# Antibody Fv replacements against HPr

The target was the bacterial phosphocarrier protein HPr.

Target sequence: MTTKDITIGIQTGLEARPVAVCVQVASQFQSKIYVEHGNVKVNAKSIMGMMTLGLASGETVTVTAEGEDEVQAIDKIEEYLSNNAE

Starting Fv, numbered sequentially along each chain: VH: QVQLQESGPGLVKPSETLSVTCTVSGGSISSRLYIWGWIRQPPGKGLEWIGSILSTGYTFYNPSLKSRVTISVDTSKNQFSLKLSSVTAADTAVYYCARGRLYGDDSSTYDDNVAFDHWGQGTLVTVSS VL: DIQMTQSPSTLSASVGDSVTITCRASQSTSNNLAWYQQKPGKAPKLLIYKASTLQSGVPSRFSGSGSGTEFTLTISSLQPDDFATYYCQQFDDLTITFGQGTKLEIK

Predicted complex (target, then binder):
């Protein structure tokens, strides 16, 4: 199990389109992937679940991946969420 | 204990816009734990889902109604509303608002479950000239 | 669109009987299936969610099962209060669909 705290770098925050892209990225991996914010935990492969988070730019989430490709999954999700400045 | 109550005009003319508002009490519409839905039931017929809204403003609509439906939320009034445009007699129904639980019993784990656990009493809207 | 077909449309039974109502999806679907009870002039009441999970406050004589395309609601030892109309509801692909209903009548 790999866990990492990731700060949202997407300037608009996680609106509908960034959520859809994040879910698409997460869905490439076999691992079970969860995003936590506040006291809630959401399956990163669930569009409706991810849309409940309403995350703004600069907010921090905890991402957990568990499976054979967990390290690769965390790295790719972090690359999307934190480093594109959009 | 959460309660939902529908309100709006009981009579709407054909081709006009049907409007119903759901007032939520005993709970907050701003909570990310819940989804808020509109369901209708024509007299003597079954249930039809119209659409739902999250506290974040995202909407999900029945594809057969999508072109005529708008659902909105007003967090300052703890309300969510339905507008259905270009109505005909086929839109005569009892309109229910409902709350669905999105998170498990611990209120912390997303459950991917959309089942409506609380309903308003319903309001009849008749479309008639 | 996934269609949900309930059978039977009407079911007659006596107090103390056990009955089964079936809900069939037109294609294989997730197990996010719910069952509701509705009495005349009243809003539906949630009984079962996630195919087999009993809603809080619902008597244990109600049970749900099934997966894929076929789901069942079983009511054991019918009580007078159980005579009502029952609906299944599927959630899949961001869309909610109800079955057409099953009326359970006293024999």
């Amino acid at each position: 199990m790999t866990t990492k705290d990731i700060t949202i770098g997407i300037q608009t925050g996680l609106e509908a389109r960034p959520v859809a892209v994040c879910v698409q990225v997460a869905s490439q991996f076999q691992s079970k992937i969860y995003v936590e914010h506040g006291n809630v935990k959401v399956n990163a492969k669930s569009i409706m679940g991810m849309m409940t988070l309403g995350l703004a730019s600069g907010e921090t989430v905890t991402v957990t991946a568990e499976g054979e490709d967990e390290v690769q999954a965390i790295d790719k999700i972090e690359e999307y969420l934190s480093n594109n400045a959009e | 204990q959460v309660q939902l109550q529908e309100s709006g005009p009981g009579l709407v003319k054909p081709s006009e816009t049907l409007s119903v508002t759901c007032t939520v009490s005993g709970g907050s519409i701003s909570s990310r734990l819940y989804i808020w839905g509109w369901i209708r039931q024509p007299p003597g017929k079954g249930l039809e889902w119209i659409g739902s809204i999250l506290s974040t403003g995202y909407t999900f609509y029945n594809p057969s109604l999508k072109s005529r439906v708008t659902i909105s939320v007003d967090t300052s009034k703890n309300q969510f509303s339905l507008k259905l445009s270009s109505v005909t007699a086929a839109d005569t129904a009892v309109y229910y608002c409902a709350r669905g639980r999105l998170y498990g019993d611990d209120s912390s784990t997303y459950d991917d479950n959309v089942a409506f656990d609380h309903w308003g009493q319903g309001t009849l809207v008749t479309v008639s000239s | 669109d996934i269609q949900m077909t309930q059978s039977p449309s009407t079911l007659s039974a006596s107090v103390g009987d056990s009955v089964t109502i079936t809900c069939r999806a037109s294609q294989s679907t997730s197990n996010n299936l719910a069952w509701y009870q509705q009495k005349p002039g009243k809003a539906p009441k949630l009984l079962i969610y996630k195919a087999s999970t009993l809603q809080s406050g619902v008597p244990s004589r109600f049970s749900g099962s099934g997966s894929g395309t076929e789901f069942t609601l079983t009511i054991s030892s019918l009580q007078p209060d159980d005579f009502a109309t029952y609906y299944c509801q599927q959630f899949d692909d961001l869309t909610i669909t109800f079955g057409q209903g099953t009326k359970l009548e006293i024999k």

All structures and binding effects here were computational predictions, not measurements.

## VH R32P and S108N

VH Arg32 (CDR-H1) rested against HPr Val40, and VH Ser108 (CDR-H3) formed a backbone hydrogen bond with HPr Lys41. With proline and asparagine in their places, the modelled interface deteriorated. Asn108 kept the bond and reached Val40, but the shorter Pro32 only grazed the target, possibly explaining the loss.

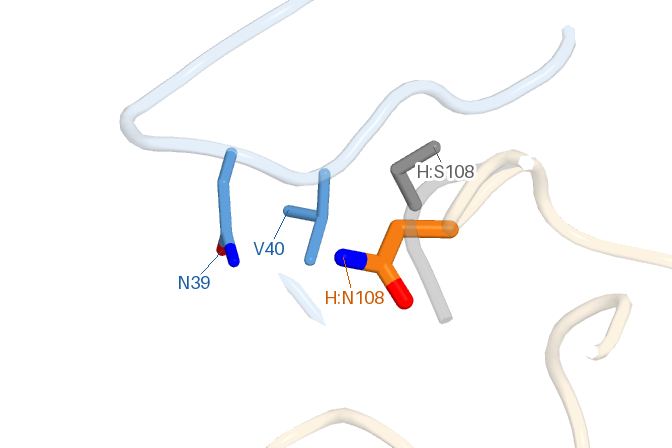
VH S108N near HPr Asn39 and Val40, with the old side chain gray, the new one orange and target residues blue. Only one of the repeated predictions is pictured each time, with dashes for its possible hydrogen bonds; only those that persist from model to model count as bonds in the text.

## VH S31E, Y34V and T56S

VH Ser31 and Tyr34 (CDR-H1) had no steady contacts, while VH Thr56 (CDR-H2) hydrogen-bonded to the HPr Met51 backbone. Predicted binding was essentially unchanged, and the reference stayed. Ser56 lost that bond, and the pose shifted. New contacts, including VH Arg32 with the HPr His37 backbone, may have offset losses at VH Tyr103.

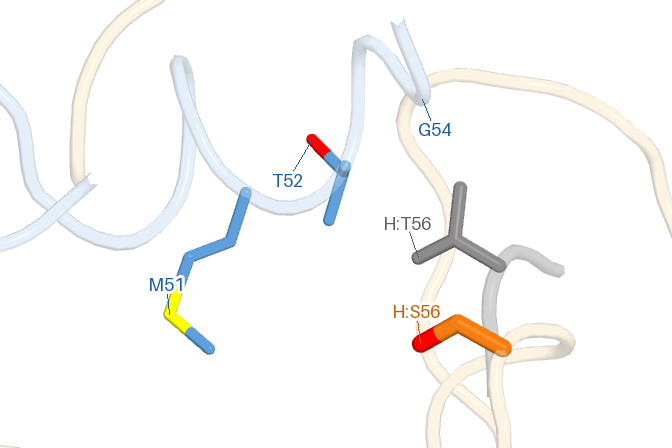
VH T56S beside HPr Met51, Thr52 and Gly54.

## VH T56S, Y58F and Y103F

Besides Thr56, this trial replaced two VH tyrosines. Tyr58 (CDR-H2) bonded to the HPr Leu14 backbone and touched Glu15, Ala16 and Met51. Tyr103 (CDR-H3) contacted HPr Val40 and Val42 and bonded to Thr52. The combination was predicted to diminish binding. All three positions lost their hydrogen bonds, probably too much to surrender together in this pose.

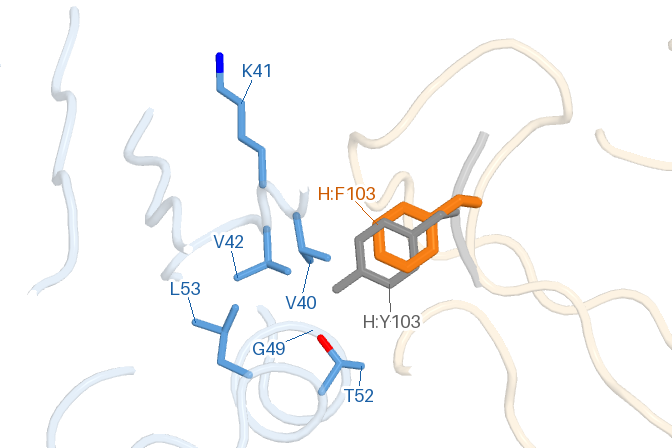
VH Y103F among HPr Val40, Val42 and Thr52.

## VH F60H and VL L94R

VH Phe60 (CDR-H2) lay against HPr Met48 and Met51, and VL Leu94 (CDR-L3) brushed Met48. The modelled interaction got weaker. No reliable pose emerged, though polar or charged groups would plausibly suit these greasy methionines poorly.

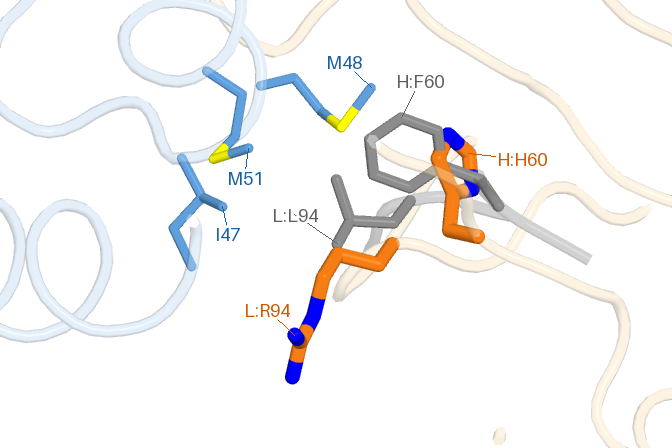
VH F60H and VL L94R near HPr Ile47, Met48 and Met51.

## VH T56I and F60T

Isoleucine replaced VH Thr56, which bonded to HPr Met51, and threonine replaced the methionine-facing VH Phe60. The result was a predicted loss. Ile56 exchanged the bond for nonpolar contact, Thr60 lost steady contact, and CDR-H3 contacts rearranged. Threonine was probably too small to cover the methionines.

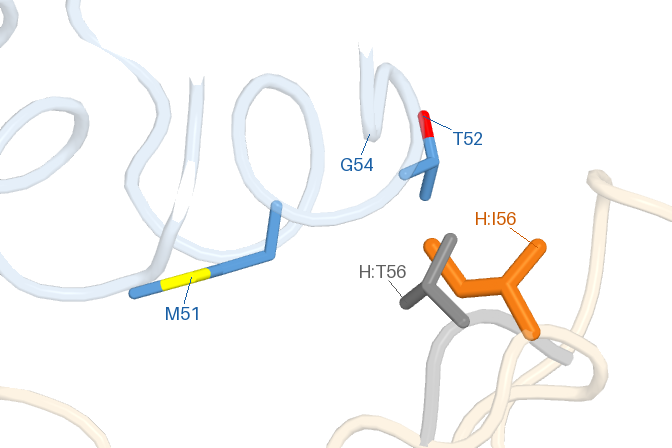
VH T56I beside HPr Met51, Thr52 and Gly54.

## VH T56N and Y58L

These replacements altered the VH residues bonded to the backbones of HPr Met51 and Leu14. They were expected to reduce affinity sharply. Without a dependable pose the cause was unclear, but leucine may have substituted poorly for a flat ring over HPr Ala16 and Met51.

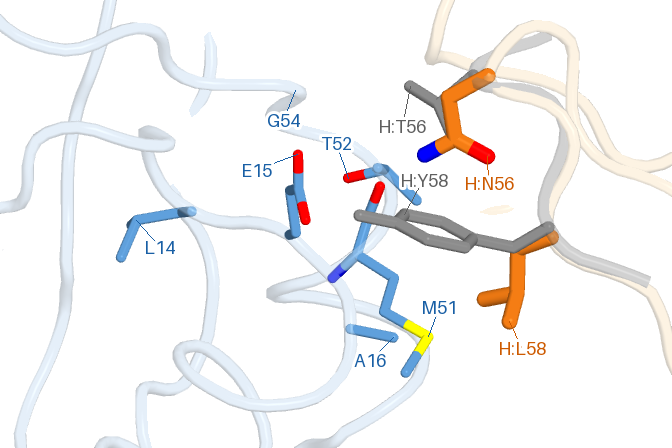
VH Y58L and T56N, overlaid on the earlier pose, near HPr Leu14, Ala16 and Met51.

## VH Y58W and Y103I

VH Tyr58, against HPr Ala16 and Met51, became tryptophan, and VH Tyr103, against HPr Val40, Val42 and Thr52, became isoleucine. The modelled interface deteriorated severely, and the Fv could not be placed with confidence. Either the bulkier ring at 58 or the missing ring at 103 could have contributed.

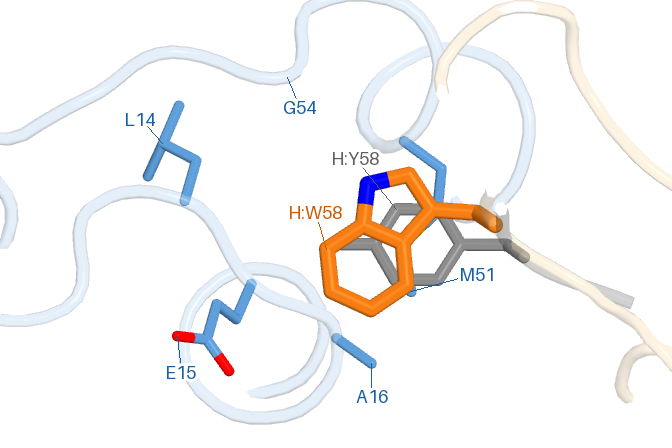
VH Y58W near HPr Leu14, Glu15, Ala16 and Met51.

## VH L33I and Y34V

Neither VH Leu33 nor Tyr34 (CDR-H1) touched the target steadily. Replacing them was predicted to boost binding, and the variant became the reference. In a shifted pose, Ile33 met HPr Val40 and Val34 skimmed Thr52. VH Arg32 gained hydrogen bonds to HPr His37 and the Leu53 backbone. These gains apparently outweighed losing the VH Thr56 bond and the valine contacts of VH Tyr103.

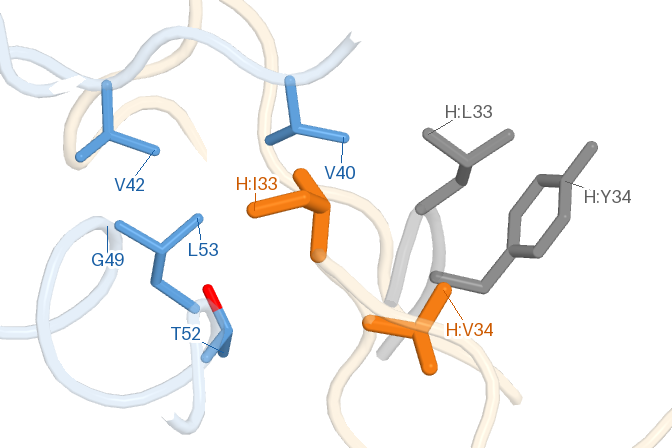
VH L33I and Y34V near HPr Val40, Thr52 and Leu53.

## VH F60I and D105R

VH Phe60 now rested on HPr Met48, while VH Asp105 (CDR-H3) lightly touched HPr Tyr34. A large predicted loss followed their replacement. Ile60 still reached Met48, and Arg105 had no steady partner. The contacts did not explain so large a drop.

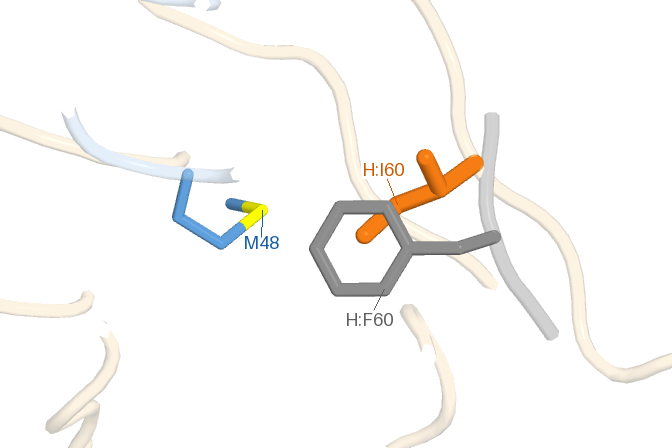
VH F60I beside HPr Met48.

## VH I33G and Y58F

VH Ile33 contacted HPr Val40, and VH Tyr58, no longer bonded to Leu14, covered HPr Ala16 and Met51. The modelled interaction weakened. Phe58 preserved its contacts, but Gly33 lost Val40 and VH Arg32 lost its His37 bonds. Glycine probably removed packing and loosened the loop.

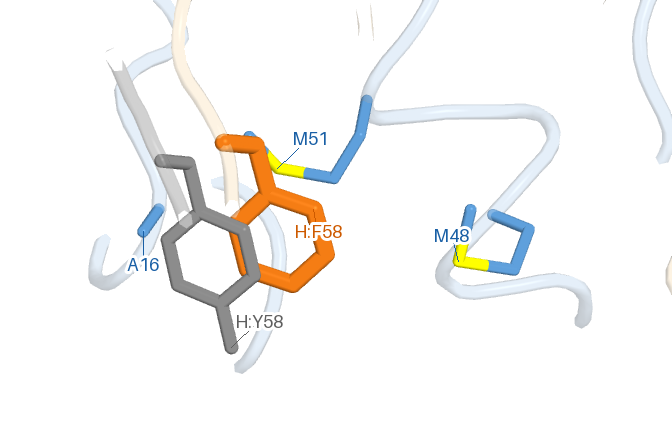
VH Y58F near HPr Ala16, Met48 and Met51.

## VH Y58F, S108G and T109V

Alongside VH Tyr58 on HPr Ala16 and Met51, this trial replaced VH Ser108, which grazed HPr Lys41, and VH Thr109 (CDR-H3), which touched HPr Tyr34. The modelled interface improved, giving a new reference. Contacts at 58 and 108 were unchanged, whereas Val109 also reached HPr Lys41, Val42 and Asn43. A methyl may have suited this strand surface better than a hydroxyl, although that replacement was not tested alone.

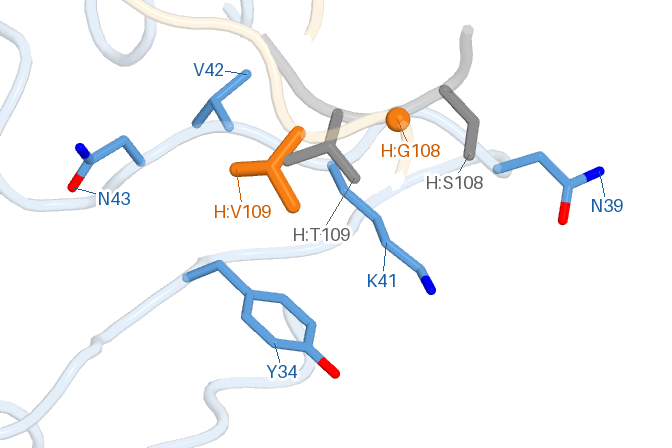
VH T109V and S108G near HPr Tyr34, Lys41, Val42 and Asn43.

## VH R32W and L54I

VH Arg32 bonded to HPr His37 and Leu53, and VH Leu54 (CDR-H2) contacted HPr Met48, Met51 and Thr52. These replacements were expected to reduce affinity. Trp32 kept only the Val40 contact and Ile54 only Met51, suggesting that both arginine's hydrogen bonds and leucine's shape mattered.

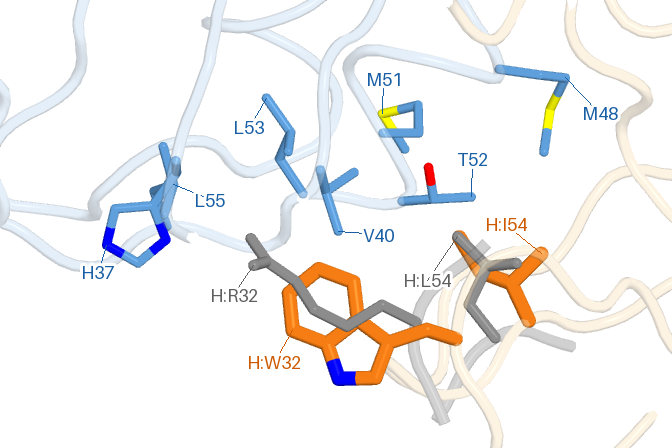
VH R32W and L54I near HPr His37, Val40, Met48 and Met51.

## VH I33F, I35Y and V109P

VH Ile33 touched HPr Val40, VH Ile35 (CDR-H1) touched HPr Met48, and VH Val109 lay along the Lys41–Asn43 strand. Predicted binding fell steeply, and no credible pose was found. The aromatic rings may have crowded the interface, or proline may have distorted CDR-H3.

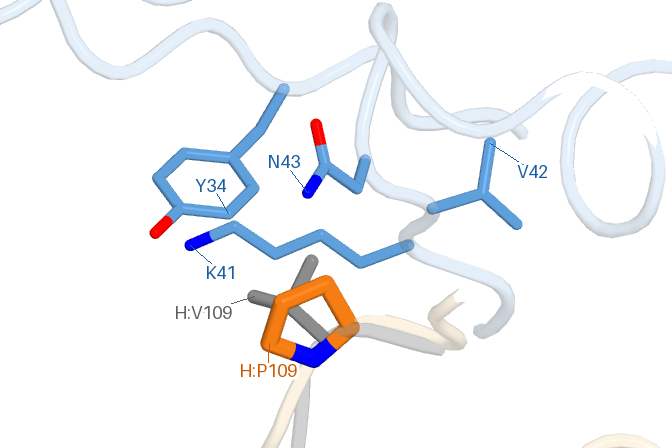
VH V109P near HPr Tyr34, Lys41, Val42 and Asn43.

## VH R32F and D112N

This trial replaced VH Arg32, bonded to HPr His37 and Leu53, and VH Asp112 (CDR-H3), bonded to HPr Ser46 and the Met48 backbone. The modelled interface deteriorated. Asn112 retained most contacts but lost its backbone bond to Ser46. Phe32, like tryptophan earlier, formed none of arginine's bonds, a likely contributor.

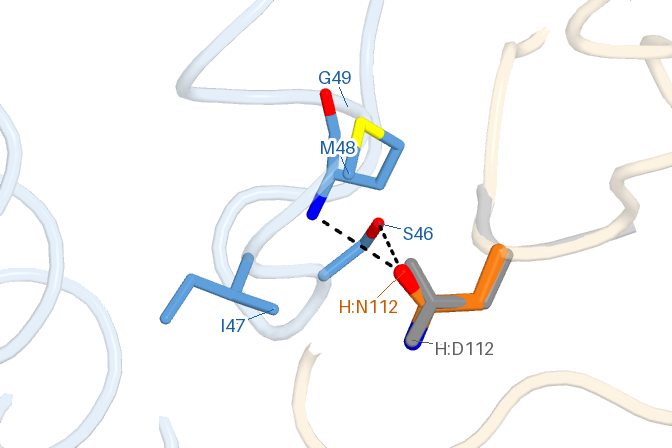
VH D112N beside HPr Ser46, Ile47, Met48 and Gly49.

## VH T56L and L102Q

VH Thr56 now only skirted HPr Gly54, while VH Leu102 (CDR-H3) contacted HPr Met48 and Thr52. The pair of replacements was predicted to diminish binding greatly. Leu56 remained peripheral and Gln102 bonded to Thr52, but VH Arg32 lost His37 and VH Leu54 lost Thr52. A polar amide in this nonpolar patch may have unsettled neighbouring contacts.

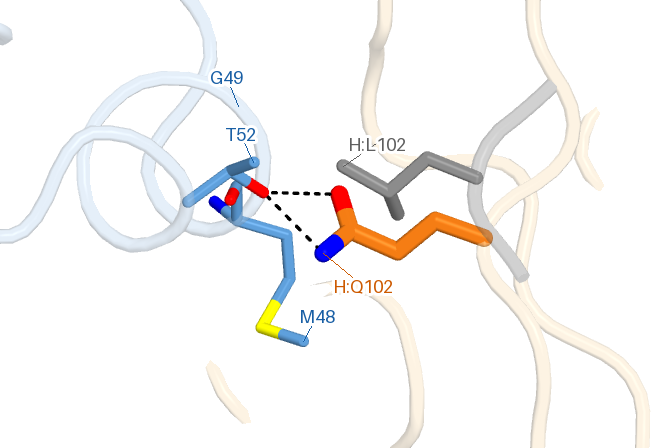
VH L102Q near HPr Met48, Gly49 and Thr52.

## VH Y103F and VL T53S

VH Tyr103 by now had no steady target contact, nor did VL Thr53 (CDR-L2). Their replacement gave a predicted gain and was carried forward. Neither new residue engaged HPr, but VH Ile33 gained packing and a backbone bond with HPr Thr52, which VH Leu102 released. The effect was presumably indirect. Unlike in the earlier Y103F trial, the hydroxyl had no target bond to lose.

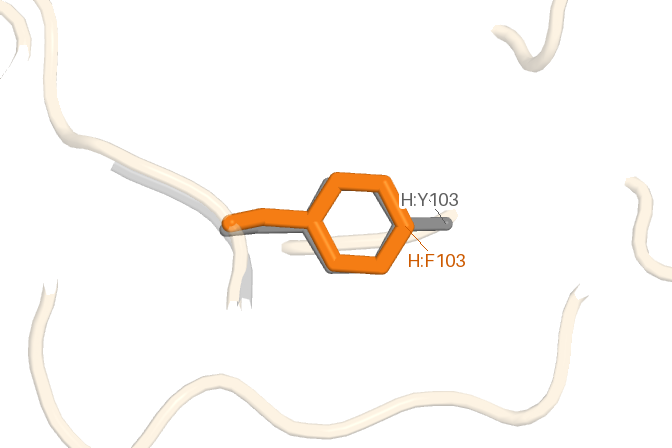
VH Y103F, with no HPr residue close enough to be drawn.

## Resulting design and target preferences

The best design carried VH L33I, Y34V, Y58F, Y103F, S108G and T109V, plus VL T53S. Its interface was confidently modelled, and its predicted binding far exceeded that of the start.

Final sequence: VH: QVQLQESGPGLVKPSETLSVTCTVSGGSISSRIVIWGWIRQPPGKGLEWIGSILSTGFTFYNPSLKSRVTISVDTSKNQFSLKLSSVTAADTAVYYCARGRLFGDDSGVYDDNVAFDHWGQGTLVTVSS VL: DIQMTQSPSTLSASVGDSVTITCRASQSTSNNLAWYQQKPGKAPKLLIYKASSLQSGVPSRFSGSGSGTEFTLTISSLQPDDFATYYCQQFDDLTITFGQGTKLEIK

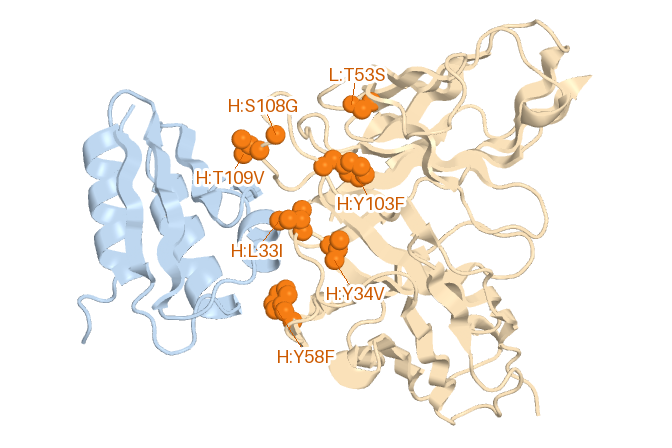
The final complex, with HPr pale blue, the Fv pale orange and changed side chains as orange spheres.

The predictions favored nonpolar cover for the helical HPr residues Ala16, Met48, Met51 and Thr52, supplied by leucines at VH 54 and 102 and phenyl rings at VH 58, VH 60 and VL 91. Along the HPr Val40–Asn43 strand, they favored compact branched side chains at VH 33 and 109, with VH Tyr110 adding packing and backbone hydrogen bonds. Polar anchors completed the interface: VH Arg32 for HPr His37 and Leu53, and VH Asp112 for HPr Ser46 and the Met48 backbone.

With the caveat that replacements were always tested in groups, the predictions argued against polar residues facing the methionines, losing the ring at VH 60, leucine or tryptophan at VH 58, glycine or bulky rings at VH 33, and any of the tested substitutes for VH Arg32.